Side-chain replacements in a minibinder for glutathione S-transferase

The target is a glutathione S-transferase from Candidatus Liptonbacteria, possibly a single domain of the protein.

Target sequence: MQTKKQNQKIILHACTKADWQKAQKDQEYKVSSLDSEGFIHCSEADTIIGVANSHWKGRLDLVLLIIDSVKVKSEIKYELDPKGGKIYPHIYGPLNLDAVIKVKDFLPNSNGIFDKSSLSFLKTKTAV

Starting minibinder: QSYAGLTPFDRRVVREAERYAAADDIPGFARLRNEFEDRLSPRGRRRLLRMFERMVRRARARQ

A model of the two together, with the target as the first chain:
Amino acid sequence: MQTKKQNQKIILHACTKADWQKAQKDQEYKVSSLDSEGFIHCSEADTIIGVANSHWKGRLDLVLLIIDSVKVKSEIKYELDPKGGKIYPHIYGPLNLDAVIKVKDFLPNSNGIFDKSSLSFLKTKTAV
Amino acid sequence: QSYAGLTPFDRRVVREAERYAAADDIPGFARLRNEFEDRLSPRGRRRLLRMFERMVRRARARQ
Repeated sequence: MQTKKQNQKIILHACTKADWQKAQKDQEYKVSSLDSEGFIHCSEADTIIGVANSHWKGRLDLVLLIIDSVKVKSEIKYELDPKGGKIYPHIYGPLNLDAVIKVKDFLPNSNGIFDKSSLSFLKTKTAV
Repeated sequence: QSYAGLTPFDRRVVREAERYAAADDIPGFARLRNEFEDRLSPRGRRRLLRMFERMVRRARARQ
């Protein structure tokens, strides 16, 4: 029986297929932002498209990690991005792979732009 | 707890945000703000950020 008041959440992280393959070999996911900023950048379904178009237009080598935040061992903090004004989840440490419940190709449309079709494999809840 | 200086739209969003705050639902609050922040006045944006900061402090105090 599903409940509507669960704070359990799917969070999302885009990375290259190569980085995901390395994580599977290493049995944990690490990325350079851990060293430079102290955390892994994540998004939710309502913010990932804007992030993707800001950073990765035209990329064809990305996957999306679908993460069950309840299973993440490192601390998750929701923090304001000082530049964009939006609030994003950040994972303060390595990502344990058993928290990654699906991995899907993350592809733009034929014009190289990410849109809702890039997330067709997700069930998402939107506010309003 | 005043709505002074908020537009009617700001007030509707702030009232909804109060429900997330009462439930200590940080992810839900973040989604609401991210959805509507571009349509809020500067004062409405600041109001939501102050609410968010209080929610985070409260969650930390429970740890």

The target's site comprises Lys77, Tyr78, Leu80, Gly85, Lys86 and Ile87 in strands, and Glu44, Asp46, Thr47, Glu75 and Gly84 in loops. All structures and binding outcomes here are computed, not measured. Every replacement is made in the binder, and each trial is compared with the running best, initially the starting design.

Trial 1. The starting design has no reliable placement on the target, so the contacts of its Pro8 (helix 1) and Phe36 (helix 2) are unknown. Would P8E with F36Y strengthen the predicted grip?

Result: Yes, it strengthens predicted binding, and both replacements carry forward. Neither new residue touches the target steadily, so contacts do not explain the gain.

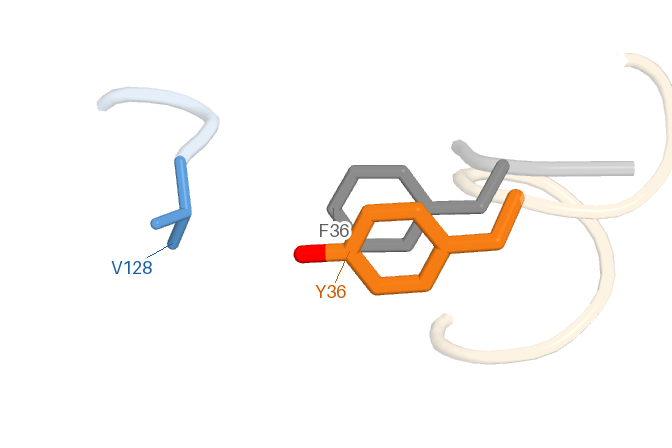
F36Y near target Val128, with the old side chain gray, the new one orange and target residues blue. The close-ups each come from a single predicted structure, whose polar contacts are dashed; a bond that most other predictions lack is treated as absent in the text.

Trial 2. In binder helix 2, Arg31 forms a salt bridge with target Glu44, while Glu35 has no steady contact. If R31E and E35D were made, would you predict a stronger or weaker binder?

Result: Much weaker in the model, with no dependable pose. Putting a negative charge opposite Glu44 may turn attraction into repulsion, though E35D could contribute.

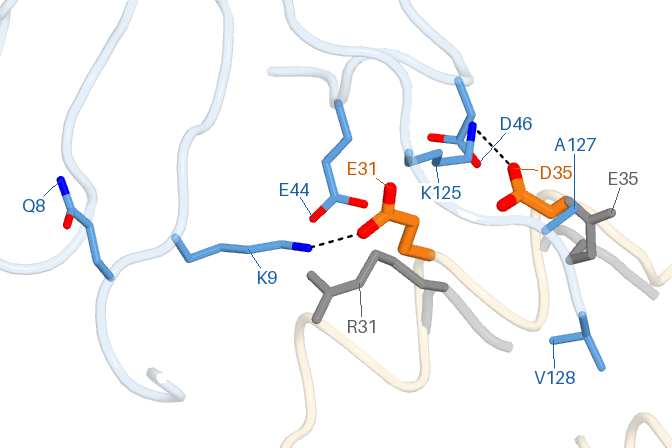
R31E and E35D with target residues including Glu44 and Asp46.

Trial 3. Binder Phe52, in helix 3, rests against target Tyr78 and Ile87. Is F52L expected to enhance or reduce affinity?

Result: It is expected to reduce it sharply, and the binder's placement becomes uncertain. Leucine is hydrophobic but probably cannot cover these residues as a broad, flat ring does.

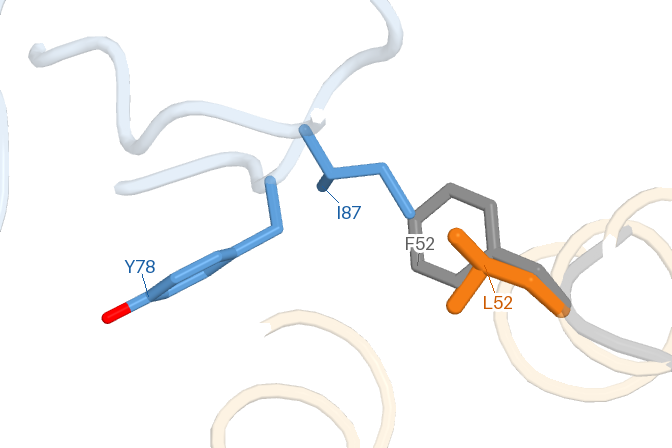
F52L, laid onto the earlier pose, with target Tyr78 and Ile87.

Trial 4. Would F52I, at the same contact with target Tyr78 and Ile87, tighten the modelled grip?

Result: No, the predicted grip is far weaker, without a reliable pose. Isoleucine branches near the backbone and likely lacks the ring's reach.

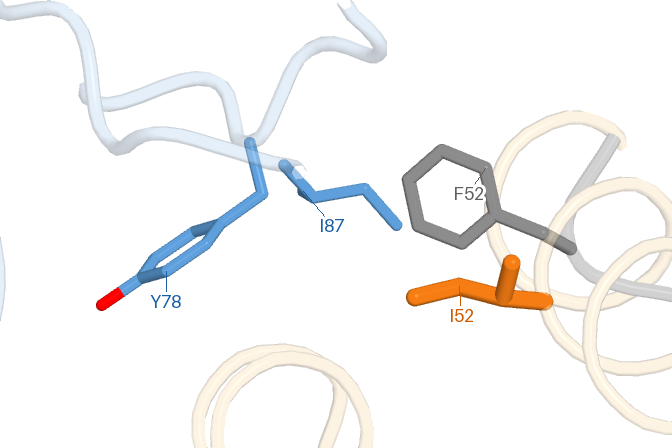
F52I with target Tyr78 and Ile87.

Trial 5. Near the Arg31 salt bridge, binder Asn34 in helix 2 lies against target Thr47 and Lys86. It hydrogen-bonds to Lys86 through its own backbone and also bonds to the backbone of target Ile87. Would you predict a stronger or weaker binder with R31T and N34A?

Result: Weaker, by prediction, and no longer confidently placed. Threonine has no charge and alanine no side-chain hydrogen bonds, so either loss could matter.

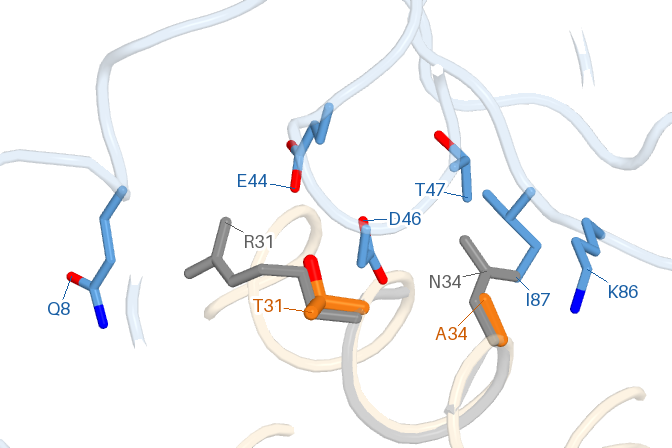
R31T and N34A, laid onto the earlier pose, with target Glu44, Thr47, Lys86 and Ile87.

Trial 6. Binder Ala30, in helix 2, nestles against target Tyr78 and Ile87. Arg60, in helix 3, pairs with target Glu75 but sits near the like-charged Lys77. Is A30L with R60H expected to raise or lower affinity?

Result: It is expected to lower it greatly, leaving no trustworthy pose. Leucine may crowd a space suited to alanine, or histidine may forfeit the salt bridge.

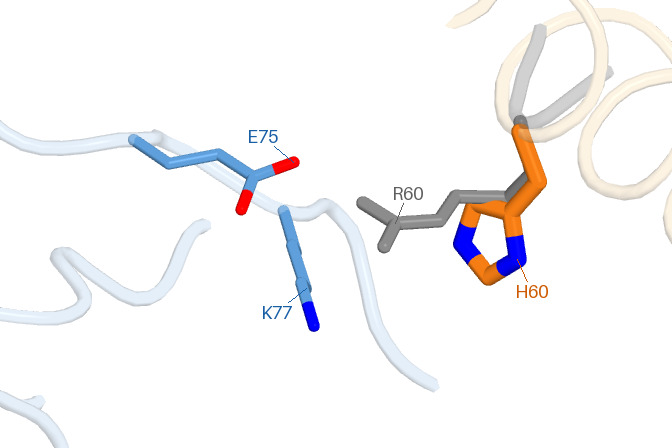
R60H, laid onto the earlier pose, with target Glu75 and Lys77.

Trial 7. Binder Asn34 meets target Thr47, Lys86 and Ile87, and Arg60 pairs with target Glu75. Would N34Y with R60M strengthen predicted binding?

Result: No, predicted binding weakens greatly and the pose is unresolved. Tyrosine may be too bulky for asparagine's place, and methionine cannot form a salt bridge.

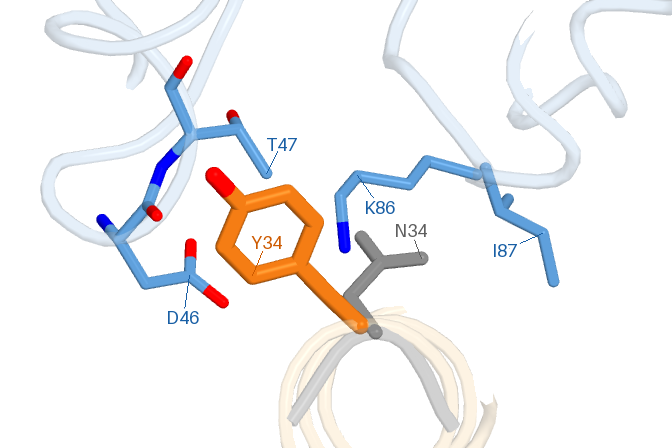
N34Y, laid onto the earlier pose, with target Asp46, Thr47, Lys86 and Ile87.

Trial 8. If R31Y and N34S were made, altering the contacts with target Glu44 and with Thr47, Lys86 and Ile87, would the predicted binder be stronger or weaker?

Result: Much weaker in the model, which finds no settled placement. Both new residues are polar, but tyrosine lacks the charge and serine the reach of its predecessor, and either may matter.

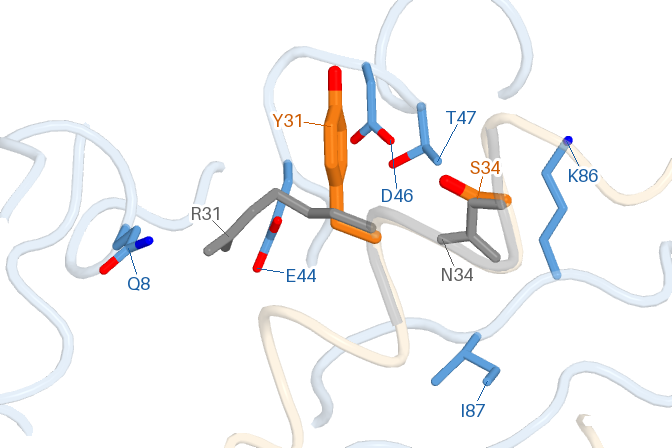
R31Y and N34S, laid onto the earlier pose, with target Glu44, Thr47, Lys86 and Ile87.

Trial 9. Binder Phe9 (helix 1) and Ala59 (helix 3) make no steady contact with the target. Is F9L with A59R expected to enhance or reduce affinity?

Result: It is expected to enhance it, and this variant becomes the running best. Neither new residue engages the target consistently, so any benefit is presumably indirect.

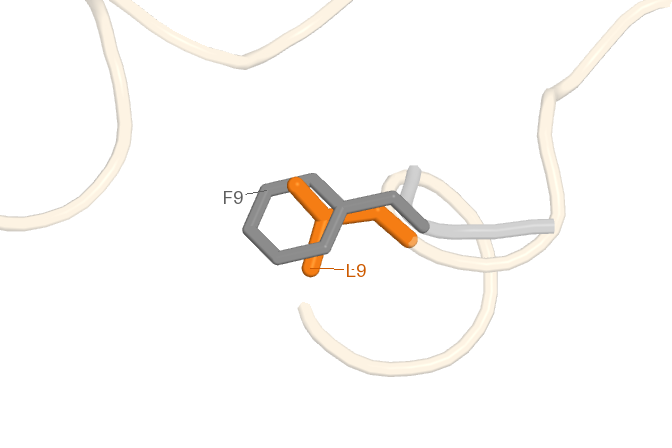
F9L, with no target residue close enough to be drawn.

Trial 10. Binder Phe52 still lies against target Tyr78 and Ile87. Would F52M improve the modelled hold?

Result: No, the predicted hold is far weaker, with the pose in doubt. Methionine is long, but its flexible chain seems a poor substitute for a rigid aromatic face.

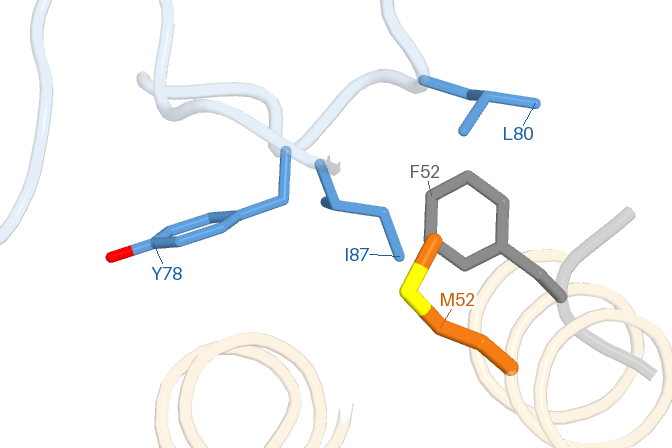
F52M with target Tyr78, Leu80 and Ile87.

Trial 11. Binder Arg31 now touches target Gln8 as well as pairing with Glu44, and Phe52 covers Tyr78 and Ile87. Would you predict stronger or weaker binding with R31H and F52M?

Result: Far weaker predicted binding, again without a dependable pose. F52M does this alone, so the trial says little about histidine.

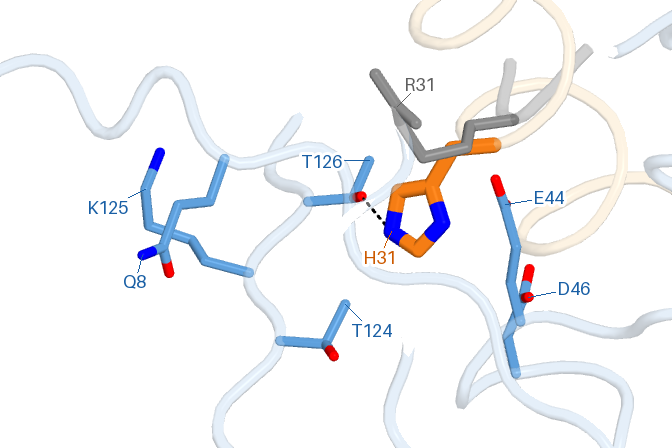
R31H with target residues including Gln8, Glu44 and Asp46.

Trial 12. Is F52V, facing target Tyr78 and Ile87, expected to increase or decrease affinity?

Result: A large decrease is expected, and the placement is uncertain. Like leucine, isoleucine and methionine, valine suggests that hydrophobicity without the ring's size and shape is insufficient.

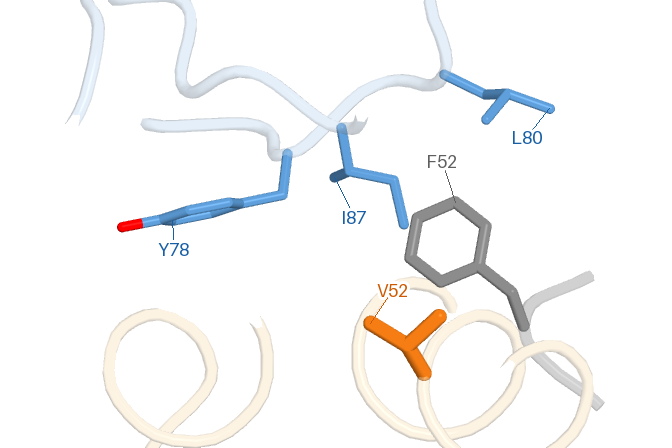
F52V with target Tyr78, Leu80 and Ile87.

Trial 13. Binder Ala30 touches target Tyr78 and Ile87, while Glu37, in a loop after helix 2, forms a salt bridge with target Lys86. Would A30R with E37I strengthen the predicted grip?

Result: No, the modelled grip weakens sharply and no clear pose emerges. Arginine may not fit alanine's space, and isoleucine removes the charge pairing; their effects cannot be separated.

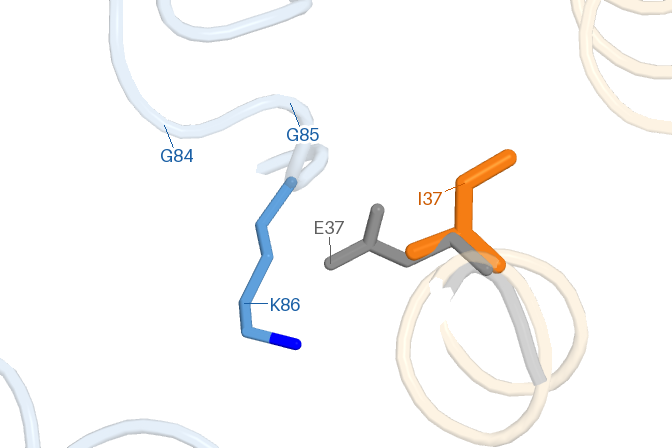
E37I, laid onto the earlier pose, with target Gly84, Gly85 and Lys86.

Trial 14. Binder Arg31 contacts target Gln8 and Glu44, and Asn34 bonds to Lys86 and Ile87. With R31K and N34P, would you predict a stronger or weaker binder?

Result: Much weaker, by prediction, with no credible placement. Lysine keeps the charge, so suspicion falls on proline, which can distort a helix and lacks asparagine's amide, though it is not tested alone.

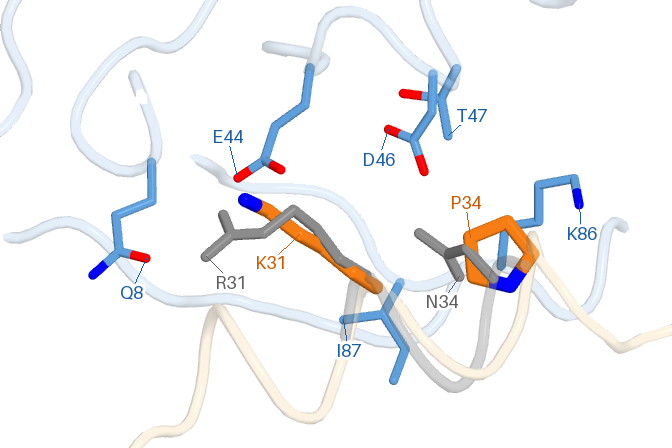
R31K and N34P, laid onto the earlier pose, with target Glu44, Thr47, Lys86 and Ile87.

Trial 15. Binder Glu37 pairs with target Lys86, whereas Arg59 has no steady contact. Is E37D with R59A expected to enhance or reduce affinity?

Result: It is expected to reduce it. Asp37 only grazes target Gly84, Gly85 and Lys86, suggesting that it is too short for the salt bridge. Ala59 makes no lasting contact, but this reversal of an earlier replacement may also count.

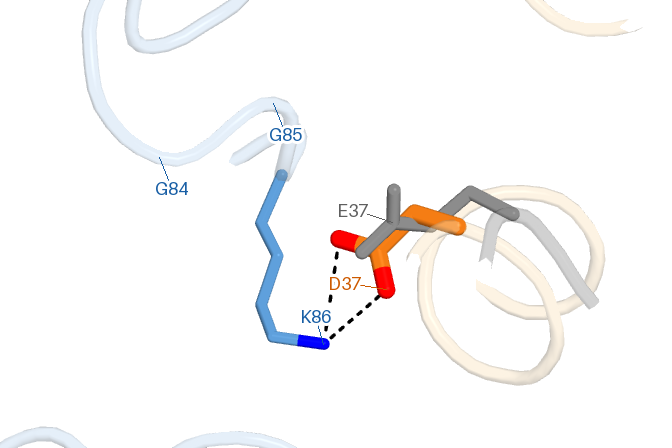
E37D with target Gly84, Gly85 and Lys86.

Trial 16. Binder Arg33, in helix 2, hydrogen-bonds to the backbone of target Gly85 and leans on Ile87. Would R33F strengthen predicted binding?

Result: Yes, predicted binding is much stronger, and this becomes the running best. Phe33 gives up the hydrogen bond but packs against target Leu80 as well as Ile87. Covering these nonpolar side chains with a ring probably outweighs the lost bond.

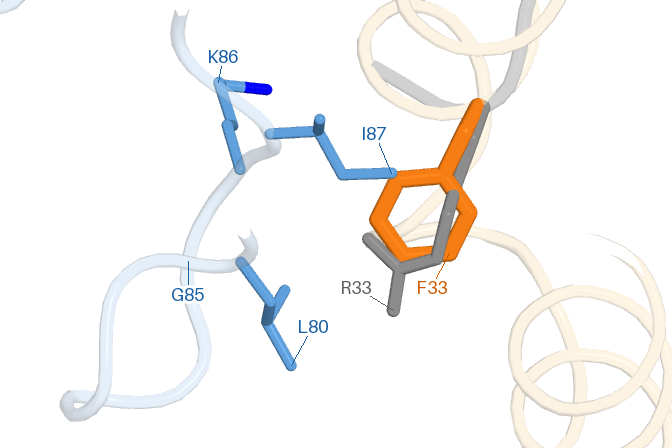
R33F with target Leu80, Gly85, Lys86 and Ile87.

Trial 17. Binder Asn34 retains its contacts with target Thr47, Lys86 and Ile87, while Arg60 is now merely close to target Lys77. If N34S and R60A were made, would predicted binding be stronger or weaker?

Result: Far weaker in the model. Ser34 keeps the hydrogen bonds but loses Thr47, Ala60 has no steady contact, and binder Glu37 gains contact with target Gly85. Serine may fill the space too poorly, although R60A could share responsibility.

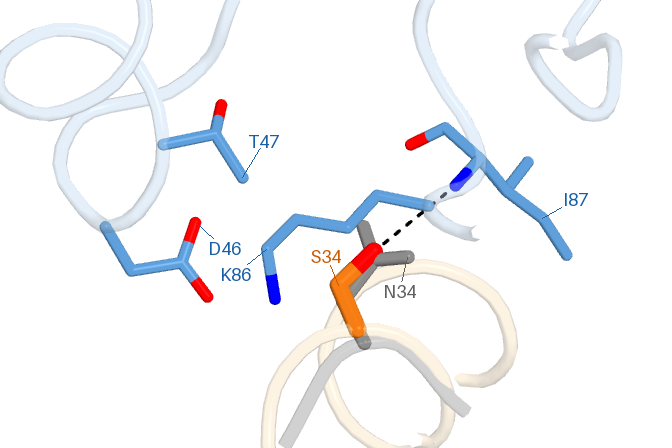
N34S with target Asp46, Thr47, Lys86 and Ile87.

Trial 18. Binder Pro27, in helix 2, rests on target Tyr78, and Glu37 lies against Lys86 in a salt bridge. Is P27W with E37L expected to raise or lower affinity?

Result: It is expected to lower it greatly. Trp27 keeps Tyr78, touches target Lys9 and bonds to the backbone of target Ile10, while binder Asp25 pairs with Lys9. Leu37 touches target Gly85 and Lys86, but the salt bridge and binder Asn34's backbone bond to Lys86 disappear. The added contacts apparently cannot offset these losses.

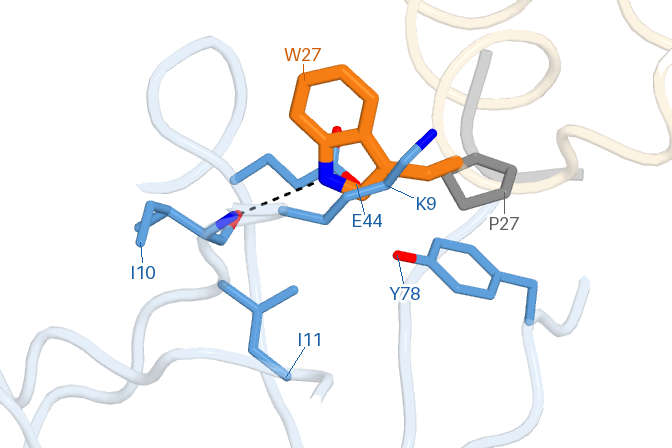
P27W with target residues including Lys9, Ile10 and Tyr78.

Trial 19. Binder Glu37 pairs with target Lys86, and Arg45, in helix 3, hydrogen-bonds to the backbone of target Gly84. Would E37R with R45H tighten the predicted grip?

Result: No, the predicted grip is far weaker. Arg37 bonds to the backbones of target Gly84 and Gly85 but brings positive charge beside Lys86. His45 has no steady contact, and binder Asn34 loses its backbone bond to Lys86. Repulsion and the lost bonds may both contribute.

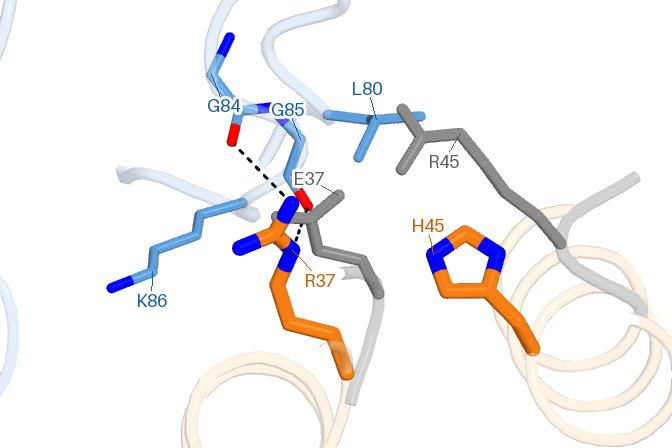
E37R and R45H with target Leu80, Gly84, Gly85 and Lys86.

The overall best design comes from trial 16 and carries P8E, F9L, R33F, F36Y and A59R. It is confidently placed and predicted to bind far better than the start.

Final sequence: QSYAGLTELDRRVVREAERYAAADDIPGFARLFNEYEDRLSPRGRRRLLRMFERMVRRRRARQ

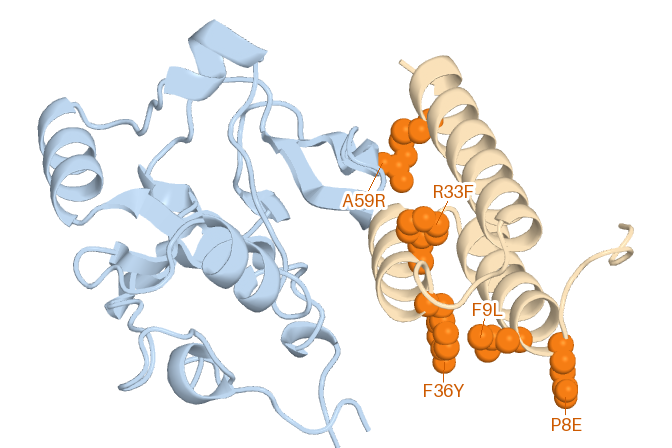
The final complex, with the target pale blue, the binder pale orange and side chains that differ from the start as orange spheres.

The predictions favor a binder that covers the target's Tyr78, Leu80 and Ile87 with hydrophobic side chains. The clearest evidence is for phenylalanine at binder positions 33 and 52, each tested through single replacements. Binder Ile26, Pro27, Ala30 and Leu49 complete this patch, and position 30 probably needs to stay small.

Around the patch, the predictions favor binder Arg31 opposite target Glu44, Glu37 reaching Lys86, Asn34 fitting against Thr47 while bonding to Lys86 and Ile87, and Arg45 bonding to Gly84. These preferences are less certain because they come from paired replacements. The models argue against nonaromatic substitutes for binder Phe52 and, more tentatively, against shortening Asn34 or Glu37, placing like charges opposite target Glu44 or Lys86, and trading the Lys86 interactions for contacts elsewhere.